A nanobody against a haloacid dehalogenase from Chloroflexota

The starting design was a nanobody of 112 residues, modelled against a haloacid dehalogenase from Chloroflexota.

Target: MHKHKTAVFVKLIEDGKLPLRPGVKRLMKEVNDAGLLLGICTTSNEKAAQAVVNGLLSDIEFEFVLAGDIVSKKKPDPEIYNLALTKSGFSPEECIVIEDSRNGVLAARAAGLNIVATTNVYTASEDLSPANIIVTCLGDADGEKCELKKGGEGMDYEGVLHLSQLMDYFEPTK

Starting nanobody: EVQLVESGGGLVQAGGSLRLSCVASGIDLGLNVLAWYRQPPGNERDWVATIGLAATNYADSVKGRFTVSRDNAKNTLYLQMNSLEPEDTATYYCWDKDNRIWGQGTLVTVSS

The two are predicted to dock like this:
Amino acid sequence: MHKHKTAVFVKLIEDGKLPLRPGVKRLMKEVNDAGLLLGICTTSNEKAAQAVVNGLLSDIEFEFVLAGDIVSKKKPDPEIYNLALTKSGFSPEECIVIEDSRNGVLAARAAGLNIVATTNVYTASEDLSPANIIVTCLGDADGEKCELKKGGEGMDYEGVLHLSQLMDYFEPTK
Amino acid sequence: EVQLVESGGGLVQAGGSLRLSCVASGIDLGLNVLAWYRQPPGNERDWVATIGLAATNYADSVKGRFTVSRDNAKNTLYLQMNSLEPEDTATYYCWDKDNRIWGQGTLVTVSS
Repeated sequence: MHKHKTAVFVKLIEDGKLPLRPGVKRLMKEVNDAGLLLGICTTSNEKAAQAVVNGLLSDIEFEFVLAGDIVSKKKPDPEIYNLALTKSGFSPEECIVIEDSRNGVLAARAAGLNIVATTNVYTASEDLSPANIIVTCLGDADGEKCELKKGGEGMDYEGVLHLSQLMDYFEPTK
Repeated sequence: EVQLVESGGGLVQAGGSLRLSCVASGIDLGLNVLAWYRQPPGNERDWVATIGLAATNYADSVKGRFTVSRDNAKNTLYLQMNSLEPEDTATYYCWDKDNRIWGQGTLVTVSS
């Protein structure tokens, strides 16, 4: 009997001019294929968030898309992540957040969530250390590979960070 | 040398209260994300509550009865348990999510 319940909350790149970071769409498909809850939590306004969804992610199913203009307080305030927890009905222990900024990491941490931070050239100087795992990207088998910067002890990921590995890592050890 | 040590468990009658403590040594609990779990006899560990920097979340079964707090000056996590019921009988564990460390557990027995 399968006993895992997991929700994944993904921050979208706020400017729709940039392509998705390596592995983001792959991970989203993995969440969909596993029948698990997938949500978007972004500081971008609803119009910008919807443009990315419609343009790049039309084949992905989201339980919800939470844009910054539906909350009164923006990251690093946890309001958007607290709203995601309420809408999902899951505990913070059952949720994994993919973030790419210090403010996003601080917001997710304030909500008590499990956090994977990805870096990029625009955020390379930001202190992402409050995240549980820091990687260069999530990686793709036929593309850019993941490099682990912090956390992830014991994961055998071989350059691609999959949903199953994240779920195993964040499961408290017995 | 790193340890989390729970205390405050014991035998209590239904309707009673207990306060559990989890004291850390060798690490600073600081701003870590911390949680309480419990393991009823013969069962798996169940999530009870998680305390982050600005938010605390509780399992539905304990909402309104249990309160988590921390005292950073004493490097201690607390669980205040009120209106205890026999189904609250379990070994209670603290968990430091950032360091991935369990405490040893403290047994709470609630008699009817």

Residues are numbered sequentially along each chain, not by an antibody scheme. All structures and all changes in binding described here came from computation, not experiment.

The nanobody sat on the target with its framework as well as its loops. Framework residues Y37 and W47, with T50 and N57 of CDR2, covered the target's S91, P92 and E93. CDR1 lay against the target's R109 and G112, and A55 of CDR2 made a backbone hydrogen bond with the target's A110. In CDR3, K97 and D98 formed salt bridges with the target's E93 and R109, respectively, while W95, R100 and the framework's W102 met the target's Y169, P172 and T173. Each candidate made one replacement in the template, meaning the best design so far, and was compared with it.

1. R100K, in CDR3, made predicted binding weaker. The arginine had rested against the target's Y169 and hydrogen bonded to its backbone. With lysine, the complex could not be modelled reliably, so its contacts were unknown. Lysine keeps the charge, which suggested that arginine's reach or its flat guanidinium group mattered. The template stayed as it was.

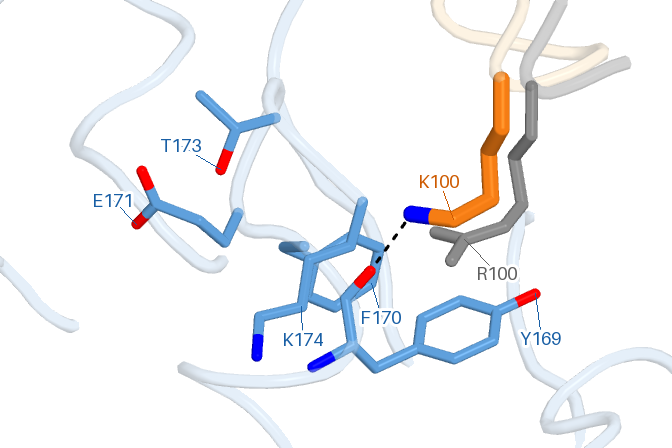
R100K beside the target's Y169, F170 and T173, with the old side chain gray, the new one orange and target residues blue. Each close-up shows one of several predicted models, with close polar atoms joined by dashes; the text counts only contacts that most of the models share.

2. A35I, in CDR1, was expected to hurt and was dropped. The alanine had only grazed the target's E93, and the candidate gave no trustworthy binding arrangement. A branched hydrocarbon may have crowded the polar groups around that glutamate, although there was no dependable structure to confirm it.

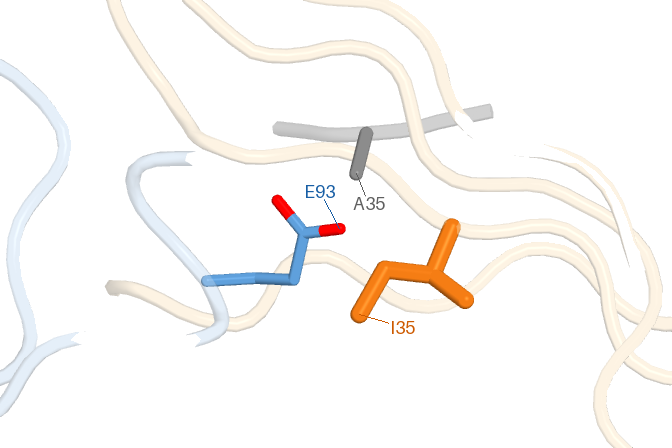
A35I and the target's E93.

3. With K97V, predicted binding was weaker, and the lysine stayed. This CDR3 residue had formed a salt bridge with the target's E93 and hydrogen bonds to its N114 and G112 backbone. The valine's placement was uncertain, but a short, nonpolar side chain can supply none of those bonds, which probably accounted for the loss.

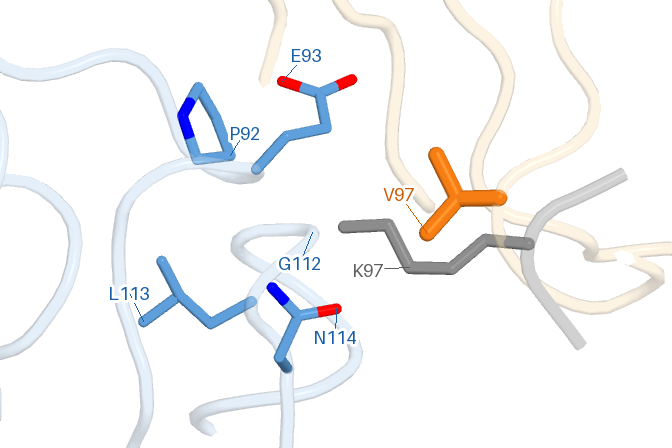
K97V near the target's E93, G112 and N114.

4. L53F, in CDR2, left predicted binding essentially unchanged. The leucine had lightly brushed the target's R109 and A110, whereas phenylalanine settled against A110. The extra contact brought no evident benefit, and the starting design remained the template.

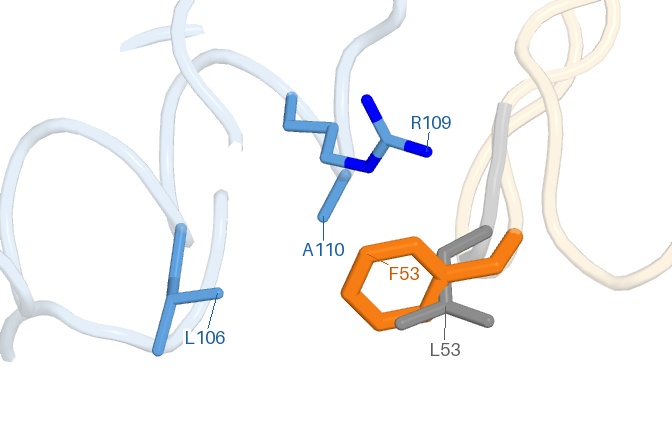
L53F alongside the target's L106, R109 and A110.

5. N32M, in CDR1, made predicted binding much stronger. Like the asparagine, the methionine made only glancing contact with the target's R109, so its own contacts did not explain the gain. The differences lay elsewhere: the binder's V33 and L53 now pressed against R109, and L53 gained a backbone hydrogen bond with the target's A110. The flexible, nonpolar methionine may have helped seat CDR1 and CDR2 against this helix. This candidate became the template.

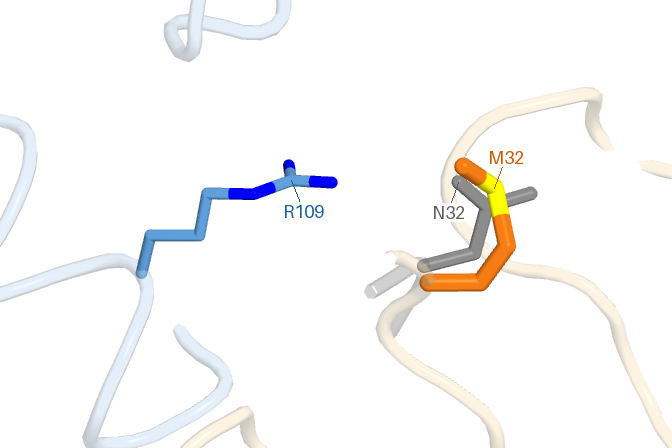
N32M and the target's R109.

6. N57F, in CDR2, was expected to hurt. The asparagine had touched the target's P92, and the ring extended that contact to L85 and A111. However, the binder's L53 and A55 lost their backbone hydrogen bonds with the target's A110, and its Y37 lost close contact with the target's E93. The wider nonpolar contact seemed to have come at the cost of the loop's seating, and it was not kept.

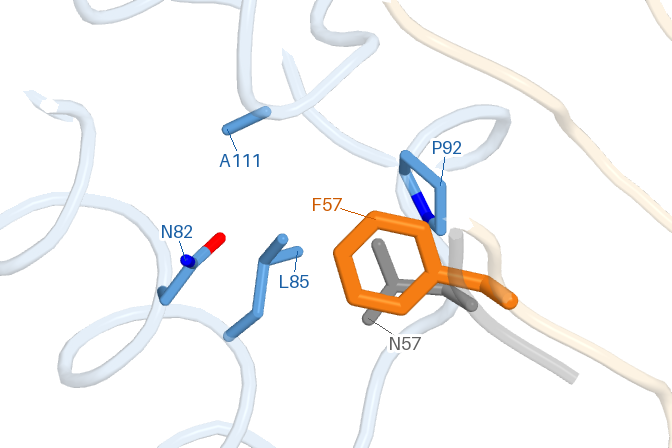
N57F among the target's N82, L85, P92 and A111.

7. Predicted binding was weaker with G52Q, also in CDR2. The glycine had lain just within reach of the target's R109 through G112, and glutamine leaned on R109 and A110. The binder's W95 gained a hydrogen bond to the target's E93, but Y37 lost its hold on that glutamate and V33 left the target's G112. A side chain here apparently shifted the binder, so the glycine was retained.

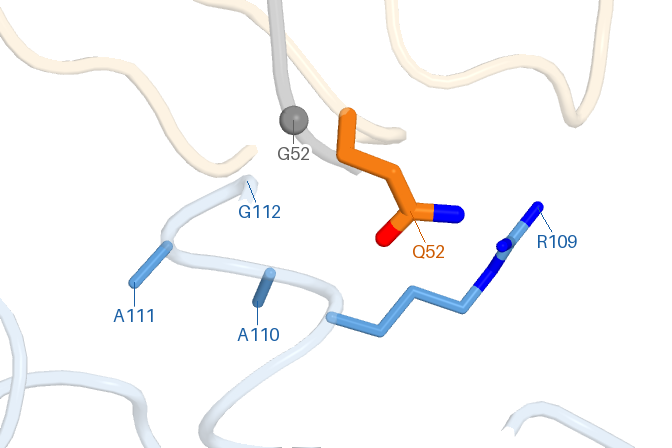
G52Q facing the target's R109, A110, A111 and G112.

8. D98I, in CDR3, was expected to hurt badly and was set aside. The aspartate had formed a salt bridge with the target's R109, and the isoleucine version could not be placed with any certainty. Removing the arginine's charged partner was a plausible cause.

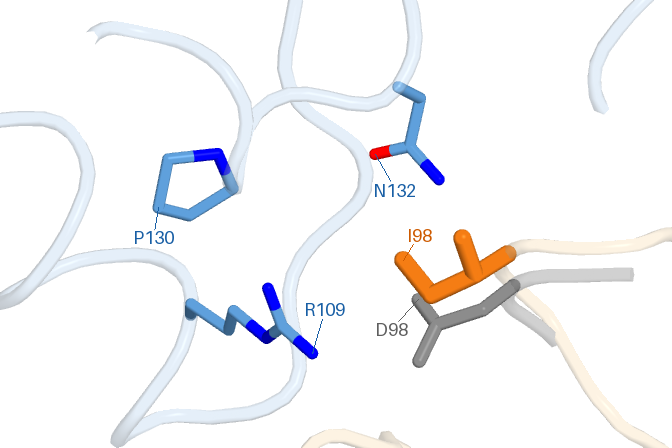
D98I near the target's R109, P130 and N132.

9. D98E also made predicted binding much weaker. Glutamate preserved the salt bridge to the target's R109, yet the binder's L53 and A54 lost backbone hydrogen bonds with the target's A110, and K97 no longer lay snugly against the target's E93. Charge alone was therefore not enough. Aspartate, which stayed, probably made the bridge at a distance that suited the rest of the interface.

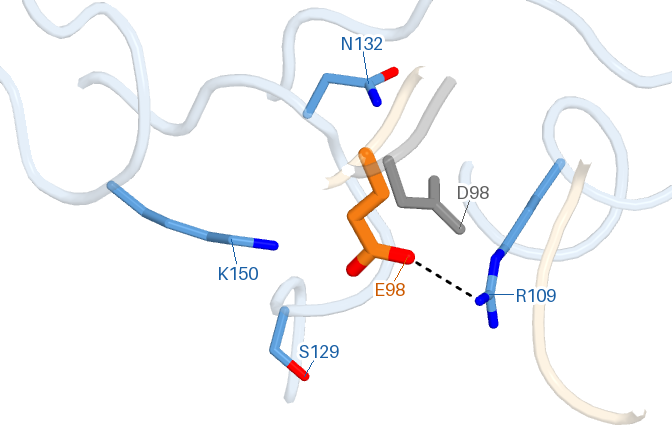
D98E with the target's R109, S129, N132 and K150.

10. L53F, now on the template carrying M32, gave weaker predicted binding and was not adopted. Here the leucine had both lain against the target's R109 and made a backbone hydrogen bond with A110. Phenylalanine contacted both residues, and the binder's A54 reached the target's P78, but that hydrogen bond was gone. This could explain why the same replacement had been neutral earlier, when there was no such bond to lose.

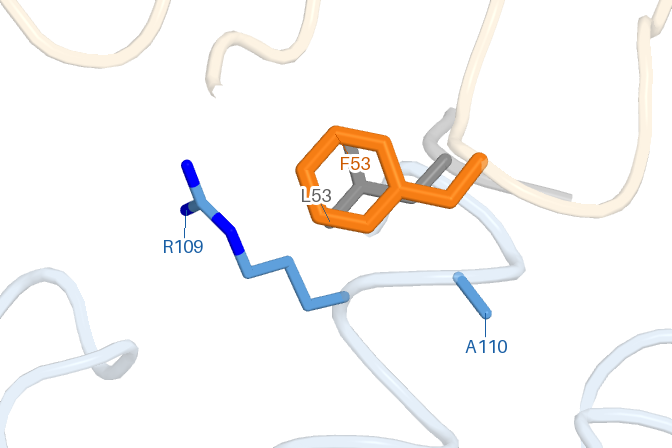
L53F against the target's R109 and A110.

11. For N57D, predicted binding was far weaker, and the template was unchanged. Aspartate touched the target's P92 just as asparagine had, so the contacts did not account for the result. One possibility was the cost of partly burying a negative charge near the target's nonpolar L85, P92 and A111.

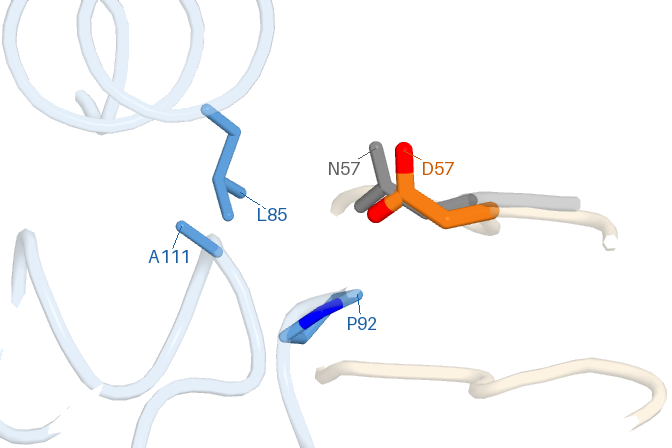
N57D beside the target's L85, P92 and A111.

12. A55S, in CDR2, was expected to help. Serine kept the alanine's backbone hydrogen bond with the target's A110 and added hydrogen bonds to the target's N82 and to the A110 backbone. A small hydroxyl seemed well suited to reaching these polar groups without crowding the loop. The replacement joined N32M in the template.

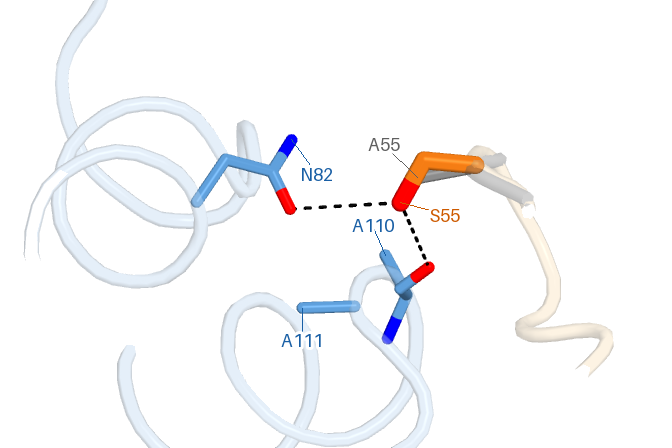
A55S near the target's N82, A110 and A111.

13. N57H made predicted binding stronger and was carried forward too. Where asparagine had met only the target's P92, histidine lay against both L85 and P92 and hydrogen bonded to N82 and the A111 backbone, although the binder's T50 lost contact with the target's G112. Histidine apparently offered a ring with polar atoms, which phenylalanine lacked, without aspartate's negative charge. Those alternatives had been tried before S55 was present, so the comparison was not exact.

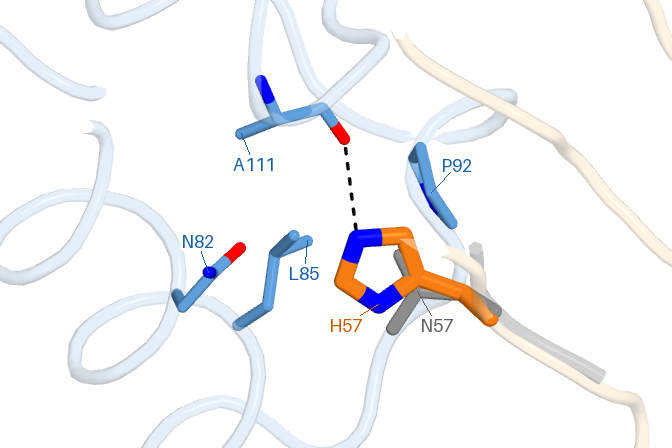
N57H among the target's N82, L85, P92 and A111.

14. R100I was expected to hurt considerably, and the arginine remained. Isoleucine scarcely reached the target's Y169, giving up both the close contact and the hydrogen bond to its backbone. The binder's K97 gained contact with the target's N114 but fitted less closely against E93, and the binder's Y37 lost its hydrogen bond to that glutamate. Together with the lysine result, this pointed to a need for arginine's length and hydrogen bonding head.

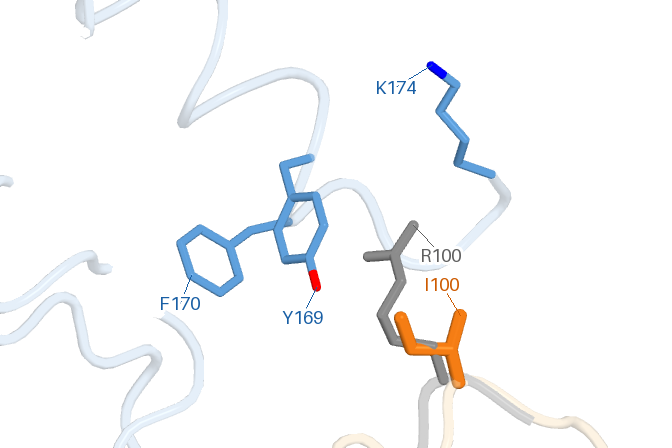
R100I by the target's Y169, F170 and K174.

15. G52Q, on the template carrying M32, S55 and H57, left predicted binding much weaker and was discarded. Glutamine again pressed on the target's R109 and A110, which glycine had only skimmed. The binder's L53 lost its contact with R109 and its backbone hydrogen bond with A110, and A54 came away from the target's P78. On both templates, the added side chain seemed to displace more useful contacts than it made.

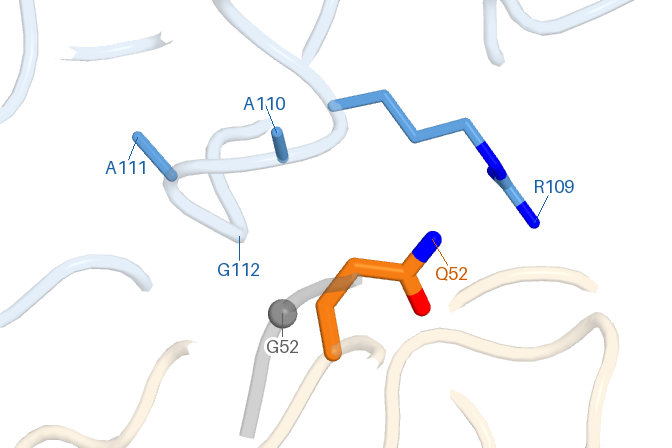
G52Q next to the target's R109, A110, A111 and G112.

The best design overall was candidate 13, combining N32M, A55S and N57H. Its predicted binding was far stronger than that of the starting nanobody, and its interface was modelled with confidence.

Final nanobody: EVQLVESGGGLVQAGGSLRLSCVASGIDLGLMVLAWYRQPPGNERDWVATIGLASTHYADSVKGRFTVSRDNAKNTLYLQMNSLEPEDTATYYCWDKDNRIWGQGTLVTVSS

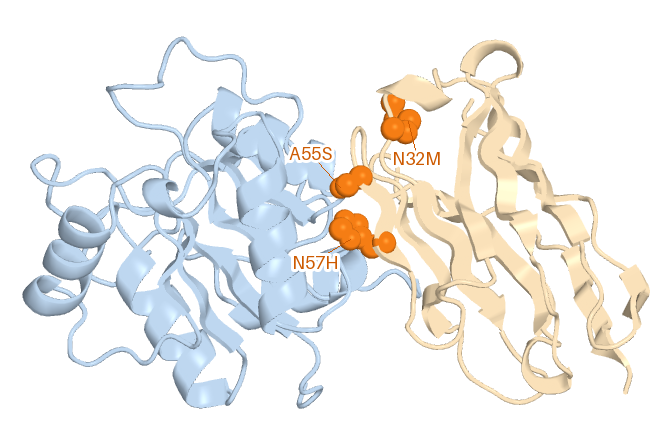
The final complex, with the target pale blue, the binder pale orange and the side chains changed by N32M, A55S and N57H as orange spheres.

The predictions favored a binder that held the target's E93 and R109 with well-fitted opposite charges: lysine at binder position 97 and aspartate at 98. They also favored arginine at 100 against the target's Y169. The binder's Y37, W47 and T50 covered the target's S91 to E93, and its W95 and W102 met the target's P172, though none of these was varied.

Around the target's R109 and A110, the predictions favored a closely seated CDR2 backbone, with glycine at binder position 52, leucine at 53 and methionine at 32 in the neighbouring CDR1. Near the target's N82, L85 and P92, they favored a small hydroxyl at binder position 55 and a polar ring at 57. They went against added bulk at 35, 52 or 53, a purely nonpolar ring or an acid at 57, and nonpolar substitutes at 97, 98 and 100. Even replacements that preserved the charge at 98 or 100 were expected to weaken binding.